# Mutating a nanobody against UPF0102 protein BN491_01312

The target is UPF0102 protein BN491_01312, from Eubacteriales.

Target sequence: MERLNIENGSKQQRIGARGERLARLYLRLHGYRILQRNYRVAHKEIDIIAKKGSTVAFVEVKTALDSKELPPMLRVGSAKRANMAYAAKYFAANYRQKAVYYRFDIIEVILSEHKIRHIENAFTI

Starting nanobody, numbered sequentially: DVQLQESGGGLVQAGGSLRLSCAASGSDFIGRGLGWWRQAPGKEREFVARIVSVFRTKLADSVKGRFTISIDSAENTLALQMNRLKPEDTAVYYCFAKNRGEYWGQGTQVTVSS

Here is the predicted structure of the unmutated complex.
């Protein structure tokens, strides 16, 4: 059974969970294997870790009901980048596959417009 | 070398329902063109349903309104829900996926008796 909404969960939590589900499906349809979802190390989180070929992508998912609610795309703040980098380093140290490349991506999901935008290499550390 | 395995087929009375599932061997589903095809005795294999994109599916006209294709909430299986089954739905149903090549399951028999 798909993850059930908690009866007292916020609308924002439901919107975010739906966006993450759609982003994972998007990635699978584009040839990615999902390695982890909601990966946490020391309270630092990566929404999706996915692999295609020799590349492992650390993905931040941004979800909005429509495009006017989405801030101008593209900057993940320095604190968020640092948090993702910390978790990513831990993952990479424990990842025993012969992955050659790691990158940080953003997936934007706009629910009412049925749009998904995947920005590869959205930032570097 | 992905192998697809169908399950959920069987014998059912006309008007009944079945749910078919397709799993990839040892891993999550990866690929494009995820869908179902069927082949009745003496006929060519024909399209039934596919996942077009995150927001869209496509169904053959003969099954629209009766069949639904989805990816299971566990994200490991491709499902075909078949309602209001008719004798003409009798066929071997095949799971199909396209990645770097075309992959077909071995098929599961669906038999609808009148």
């Amino acid at each position: 059974m798909e993850r059930l909404n908690i009866e007292n969960g916020s609308k924002q939590q439901r919107i975010g969970a739906r966006g993450e589900r759609l982003a994972r499906l998007y990635l699978r349809l584009h040839g990615y294997r999902i390695l982890q979802r909601n990966y946490r190390v020391a309270h630092k989180e990566i929404d999706i870790i996915a692999k295609k070929g020799s590349t492992v992508a650390f993905v931040e998912v941004k979800t909005a009901l429509d495009s006017k609610e989405l801030p101008p795309m593209l900057r993940v703040g320095s604190a968020k980048r640092a948090n993702m980098a910390y978790a990513a380093k831990y993952f990479a140290a424990n990842y025993r596959q012969k992955a050659v490349y790691y990158r940080f991506d953003i997936i934007e999901v706009i629910l009412s417009e049925h749009k998904i935008r995947h920005i590869e290499n959205a930032f570097t550390i | 070398d992905v192998q697809l395995q169908e399950s959920g087929g069987g014998l059912v009375q006309a008007g009944g329902s079945l749910r078919l599932s397709c799993a990839a061997s040892g891993s999550d589903f990866i690929g494009r063109g995820l869908g179902w095809w069927r082949q009745a005795p003496g006929k060519e294999r024909e399209f039934v349903a596919r996942i077009v994109s995150v927001f869209r599916t496509k169904l053959a006209d003969s099954v629209k309104g009766r069949f639904t294709i989805s990816i299971d909430s566990a994200e490991n299986t491709l499902a075909l829900q078949m309602n209001r089954l008719k004798p003409e739905d009798t066929a071997v149903y095949y799971c199909f996926a396209k990645n770097r090549g075309e992959y077909w399951g071995q098929g599961t028999q669906v038999t609808v008796s009148s």

All structures and binding outcomes here are computed, not measured.

## F29I, V54P and F55W

In the binder's CDR1, Phe29 grazes target Arg28. In CDR2, Val54 contacts target Leu22, Leu25, Tyr26 and Ile116, and Phe55 contacts Leu22, His114 and Ile116. Do these mutations improve predicted binding over the starting baseline?

Result: Yes, and this variant becomes the baseline. The pose shifts, Ile29 forms a backbone hydrogen bond to target Arg28, and Pro54 keeps valine's partners. Trp55 additionally reaches target Val109, Leu111 and Lys115. Broader hydrophobic coverage may help, but no mutation is isolated.

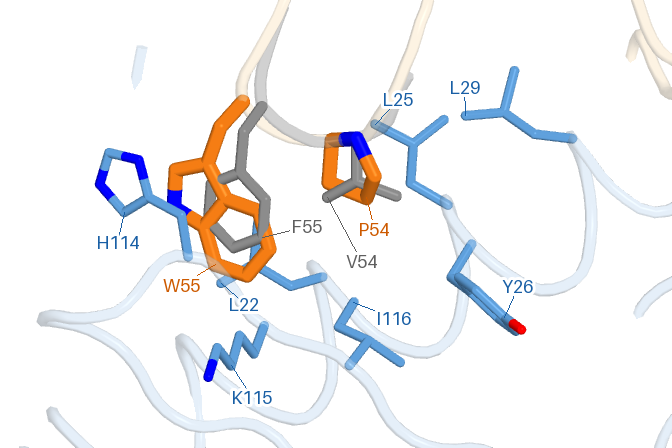
F55W and V54P near target Leu22, Tyr26 and Ile116, with old side chains gray, new ones orange and target residues blue. The close-ups each come from a single predicted structure, whose polar contacts are dashed; the text follows the consensus of the predictions, so the two can differ.

## I29F, W55F and N99S

Two mutations reverse those changes at 29 and 55, while CDR3's Asn99 only brushes target Gly31. Does the target get a stronger predicted partner?

Result: No, an equivalent one, so the baseline stays. Phe29 loses the hydrogen bond, Phe55 loses target Val109 and Lys115, and Ser99 has no stable contact. This suggests that Ile29 and Trp55 are not essential.

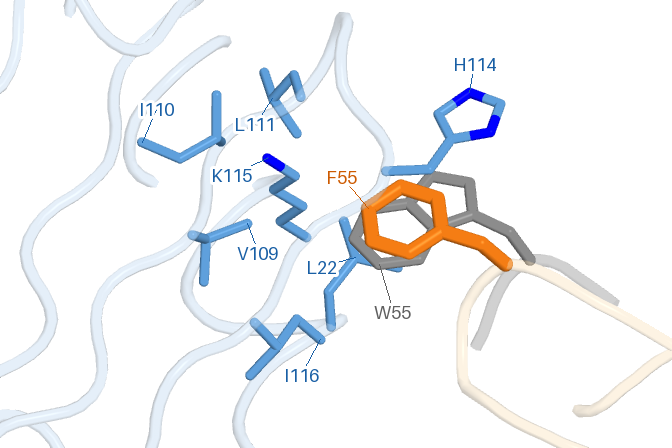
W55F near target Leu22, Leu111 and Ile116.

## R32Y

CDR1's Arg32 sits near the target's similarly positive Lys52. True or false: R32Y strengthens predicted binding.

Result: True, and it is carried forward. Binder Tyr32 and Gly33 form backbone hydrogen bonds with target Arg28 and Leu29, respectively. That Arg28 also gains a salt bridge with binder Asp28 and trades its hydrogen bond from Ile29 to Ile30. Removing the repulsion probably lets the loop settle.

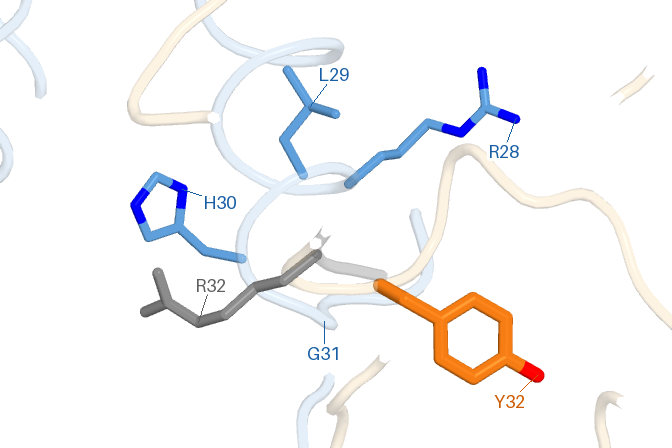
R32Y near target Arg28 to Gly31.

## G31D

CDR1's Gly31 shares a backbone hydrogen bond with target Arg28. Does G31D leave predicted affinity intact?

Result: No, it drops sharply, and no reliable pose emerges. Although aspartate could pair with arginine, the loop may need glycine's small size or flexibility.

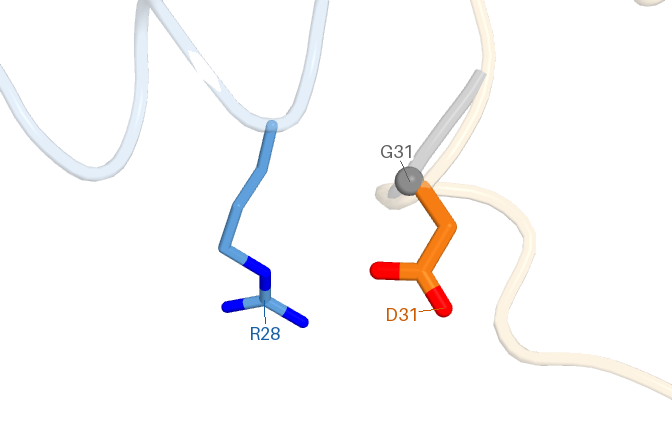
G31D near target Arg28, overlaid on the baseline pose.

## V52N

CDR2's Val52 makes a backbone hydrogen bond to target His30. Predicted gain, loss or no change from V52N?

Result: A large loss, with the binder's placement uncertain. Valine's branched, nonpolar side chain may hold the backbone in position better than asparagine.

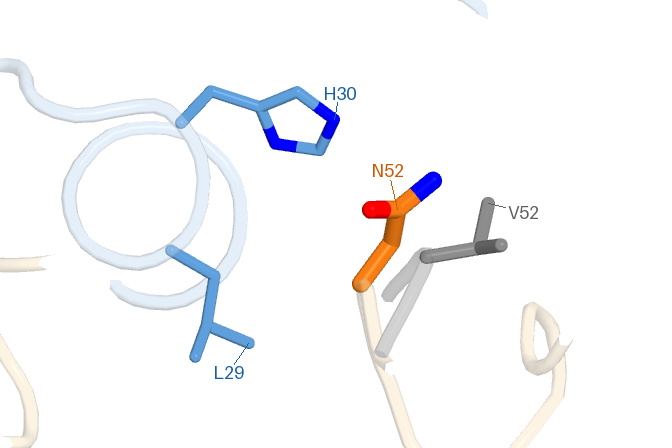
V52N near target Leu29 and His30, overlaid on the baseline pose.

## Y32F, S53M and R56I

Binder Tyr32 hydrogen-bonds with target Arg28, Ser53 rests on target Tyr26, and Arg56 hydrogen-bonds to the backbone of target Glu113 and His114. What is the predicted effect?

Result: Negative, strongly so, with no dependable pose. Isoleucine lacks arginine's hydrogen-bond donors and methionine adds bulk, but their effects cannot be separated from Y32F's.

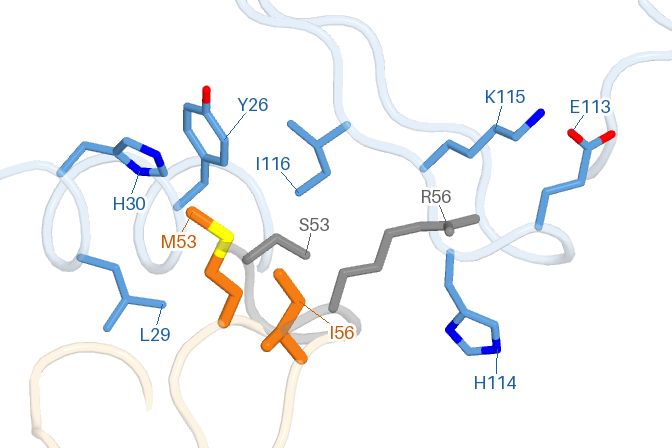
S53M and R56I near target Tyr26, Glu113 and His114.

## G33P

CDR1's Gly33 pairs its backbone with that of target Leu29. Does G33P improve predicted binding?

Result: No, it declines steeply. The pose moves, Pro33 has no lasting contact, and binder residues 30 to 32 lose their hydrogen bonds to target Arg28. Rigid proline, lacking a backbone NH, probably disrupts the loop, outweighing new salt bridges from framework Glu75.

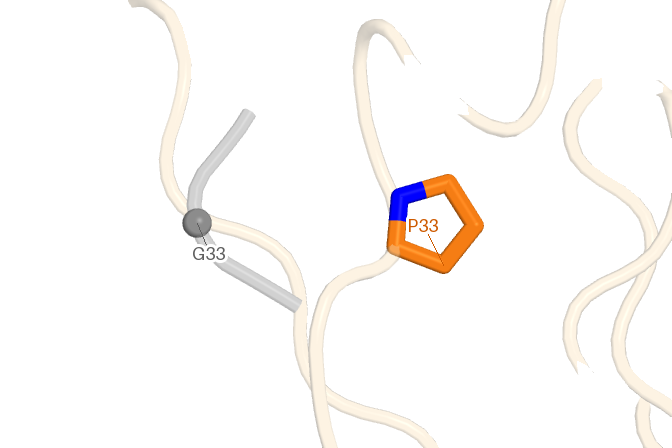
G33P with the old binder overlaid on the new pose and no target residue drawn.

## I30L

CDR1's Ile30 lies against target Leu25 and Arg28, with a backbone hydrogen bond to the latter. Does I30L make a stronger predicted partner?

Result: No, a comparable one, and the baseline stays. Leu30 keeps both packing partners, though it and binder Gly31 lose their hydrogen bonds. Similar size and hydrophobicity apparently suffice.

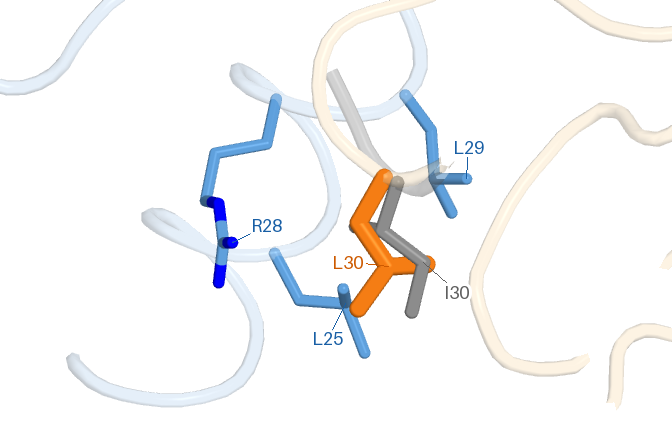
I30L near target Leu25, Arg28 and Leu29.

## I30Y

This mutation brings a phenol ring to Ile30's place against target Leu25 and Arg28. True or false: predicted binding strengthens.

Result: False; it gets much weaker. Tyr30 additionally touches target Leu29 but loses the same hydrogen bonds as leucine. Their loss alone therefore cannot explain the drop, and ring bulk may be responsible.

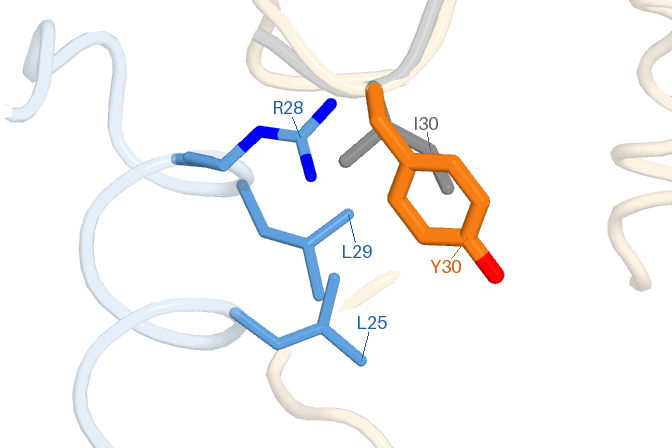
I30Y near target Leu25, Arg28 and Leu29.

## I30F

Phenylalanine offers the same site a ring without the hydroxyl. Does predicted affinity stay intact?

Result: No, it falls heavily, with no trustworthy pose. Both aromatics fare poorly, pointing to shape rather than polarity.

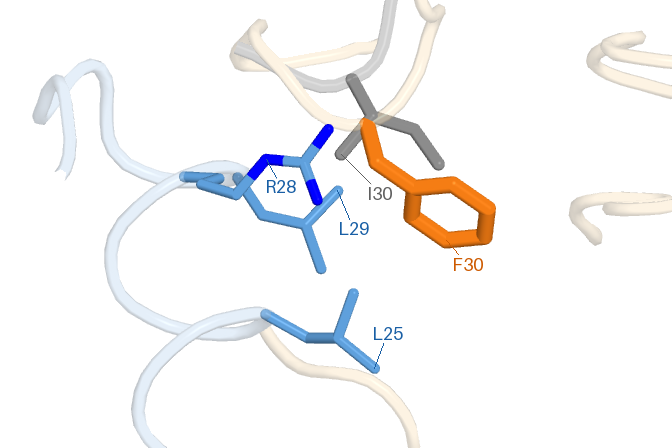
I30F near target Leu25, Arg28 and Leu29.

## R100D

CDR3's Arg100 has no consistent target contact. Predicted gain, loss or no change from R100D?

Result: A gain, making this the baseline. Asp100 settles against target Gly53. A short acidic side chain may suit a site next to target Lys52, though no salt bridge appears.

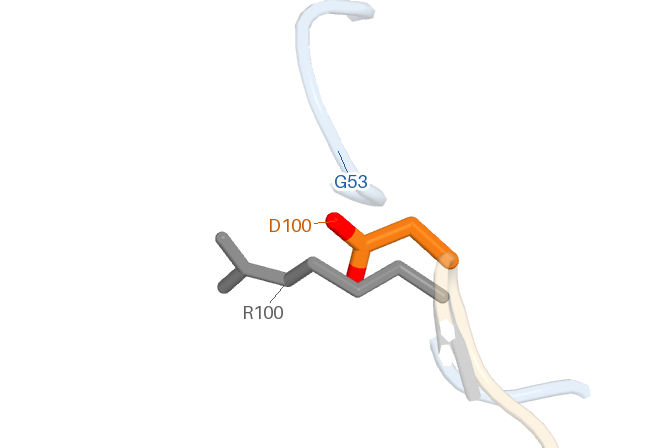
R100D near target Gly53.

## P54Y

CDR2's Pro54 nestles among target Leu22, Leu25, Tyr26, Leu29 and Ile116. What is P54Y's predicted effect?

Result: Strongly negative, leaving the pose unresolved. This hydrophobic pocket accommodates valine and proline but probably lacks room for tyrosine.

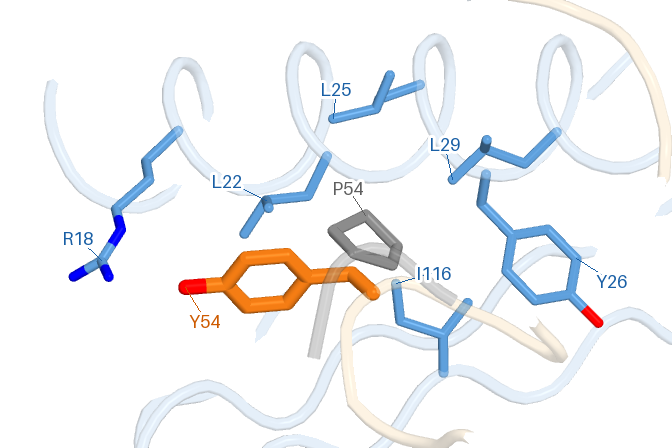
P54Y near target Leu22, Leu25 and Tyr26, overlaid on the baseline pose.

## G33A

This mutation adds a methyl group where binder Gly33 hydrogen-bonds with target Leu29. Does predicted binding improve?

Result: No, it is on a par, and glycine stays. Ala33 loses that bond and only skims target Leu29, His30 and Gly31. A small side chain seems tolerable, so proline's penalty likely goes beyond one bond.

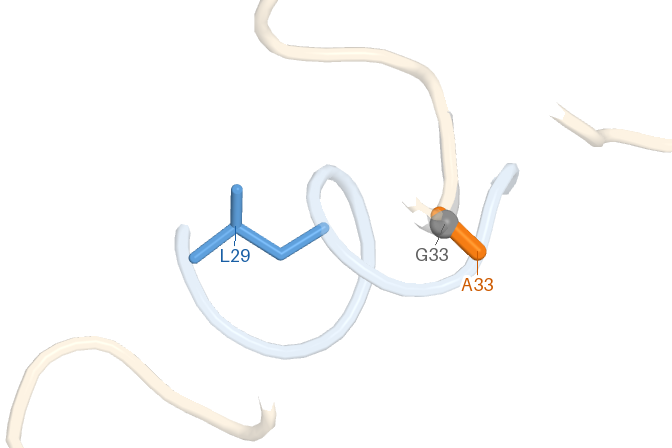
G33A near target Leu29.

## V52Q, P54W and W55M

Binder Val52 bonds to target His30, Pro54 fills the pocket, and Trp55 covers target Leu22, Val109, Leu111 and His114 to Ile116. Is this variant a stronger predicted partner?

Result: No, a far weaker one, without a credible pose. Polarity at 52 and bulk at 54 echo earlier losses, though no single mutation can be blamed.

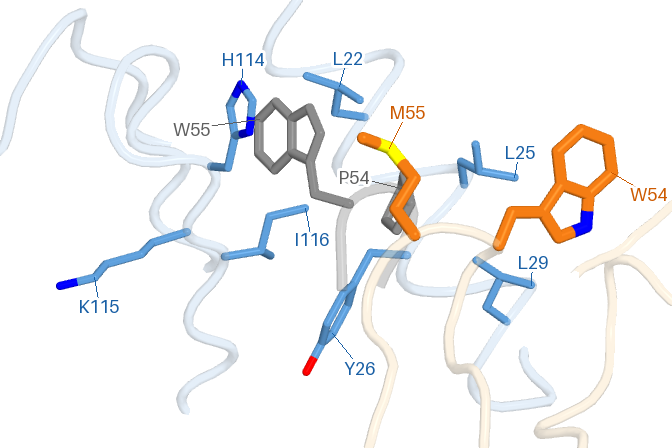
P54W and W55M near target Leu22, Tyr26 and Ile116, overlaid on the baseline pose.

## G33W, N99Y and D100Q

Binder Gly33 bonds with target Leu29, while Asn99 and Asp100 rest on target Gly31 and Gly53, respectively. True or false: these mutations strengthen predicted binding.

Result: False; it weakens greatly, and placement is unreliable. Two added rings may crowd the interface, and the negative charge also disappears, so the cause is unclear.

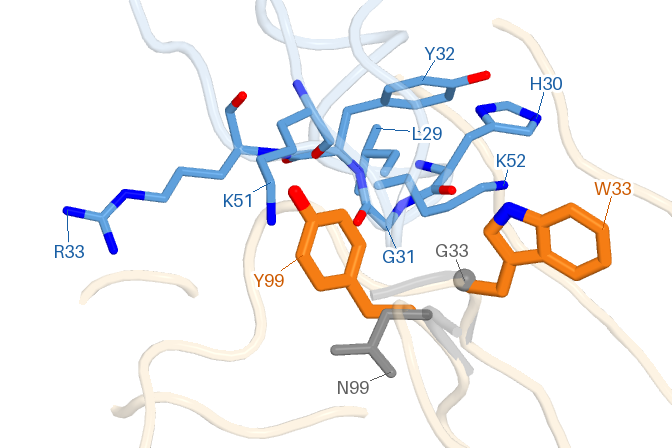
G33W and N99Y near target Leu29 to Arg33, overlaid on the baseline pose.

## G31Y

Tyrosine replaces binder Gly31, a backbone partner of target Arg28. Is predicted affinity preserved?

Result: No, it drops markedly. Tyr31 leans on target Arg28, which gains a backbone bond with binder Gly33 but loses its ties to Asp28 and Ile30. As with aspartate, adding a side chain probably distorts the loop.

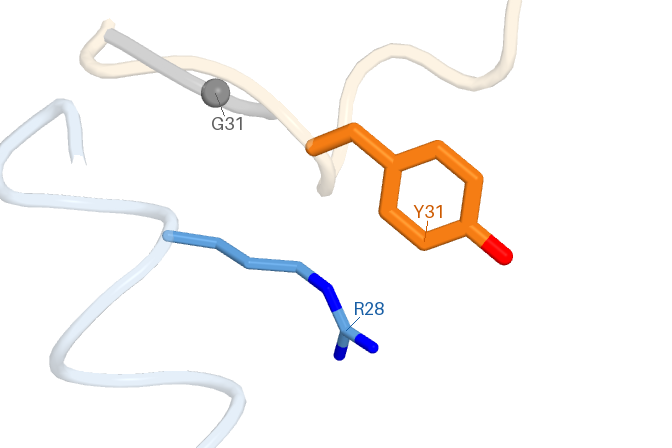
G31Y near target Arg28.

## N99L

CDR3's Asn99 sits against target Gly31. Predicted gain, loss or no change from N99L?

Result: A large loss. Leu99 makes no persistent contact, and binder Ile30, Pro54 and Arg56 each lose an interaction. Serine also lacked contact yet was tolerated in an earlier combination, so a small polar residue may matter more than the contact itself.

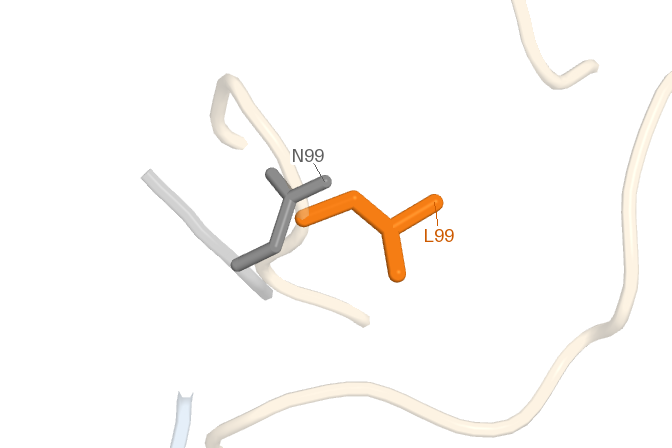
N99L with the old binder overlaid on the new pose and no target residue drawn.

## I51F, P54A and R56K

In CDR2, Ile51 touches target Leu29, Pro54 occupies the pocket, and Arg56 bonds to the target backbone at Glu113 and His114. What is the predicted effect?

Result: Very negative, with no convincing pose. Phenylalanine may crowd, alanine may underfill, and lysine offers fewer hydrogen bonds, but their contributions are unresolved.

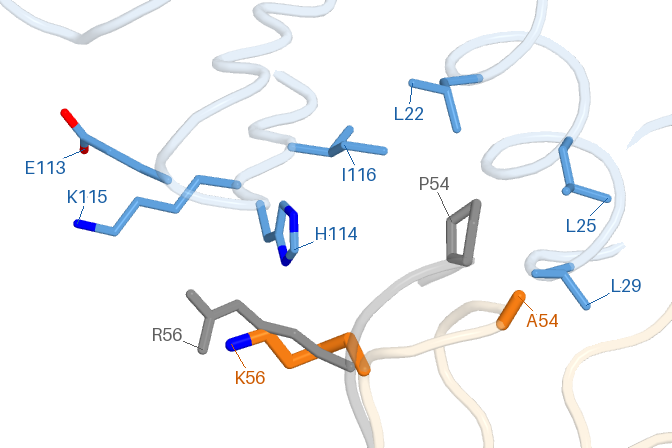
P54A and R56K near target Leu22, Glu113 and His114, overlaid on the baseline pose.

## What this target wants

The best design carries F29I, R32Y, V54P, F55W and R100D. It is predicted to bind far better than the start, with a confidently modelled interface.

Final sequence: DVQLQESGGGLVQAGGSLRLSCAASGSDIIGYGLGWWRQAPGKEREFVARIVSPWRTKLADSVKGRFTISIDSAENTLALQMNRLKPEDTAVYYCFAKNDGEYWGQGTQVTVSS

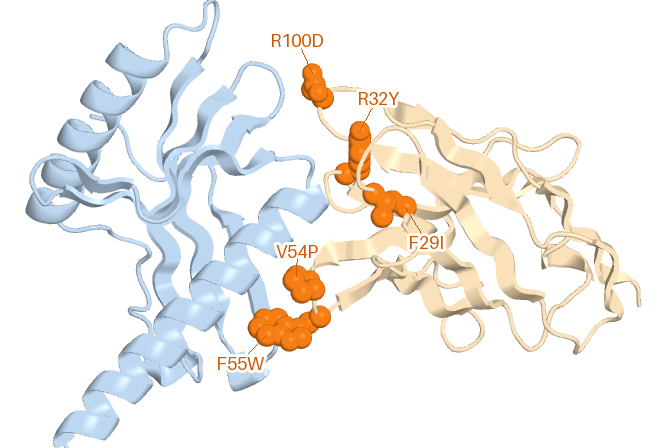
The final complex, with the target pale blue, the binder pale orange and mutated side chains as orange spheres.

The predictions favor a CDR1 whose backbone grips target Arg28 and Leu29, supported by a salt bridge from Asp28. That loop suits isoleucine or leucine at 30, glycine at 31, tyrosine over arginine at 32, and glycine or alanine at 33.

In CDR2, they favor compact Pro54 in the hydrophobic pocket and an aromatic at 55, with Val52 and Arg56 supplying hydrogen bonds, although Arg56 is never tested alone. In CDR3, they favor a small polar residue at 99 and aspartate over arginine at 100.

They disfavor aromatics at binder positions 30, 31 and 54, aspartate at 31, proline at 33, asparagine at 52, leucine at 99 and, probably, positive charge near target Lys52.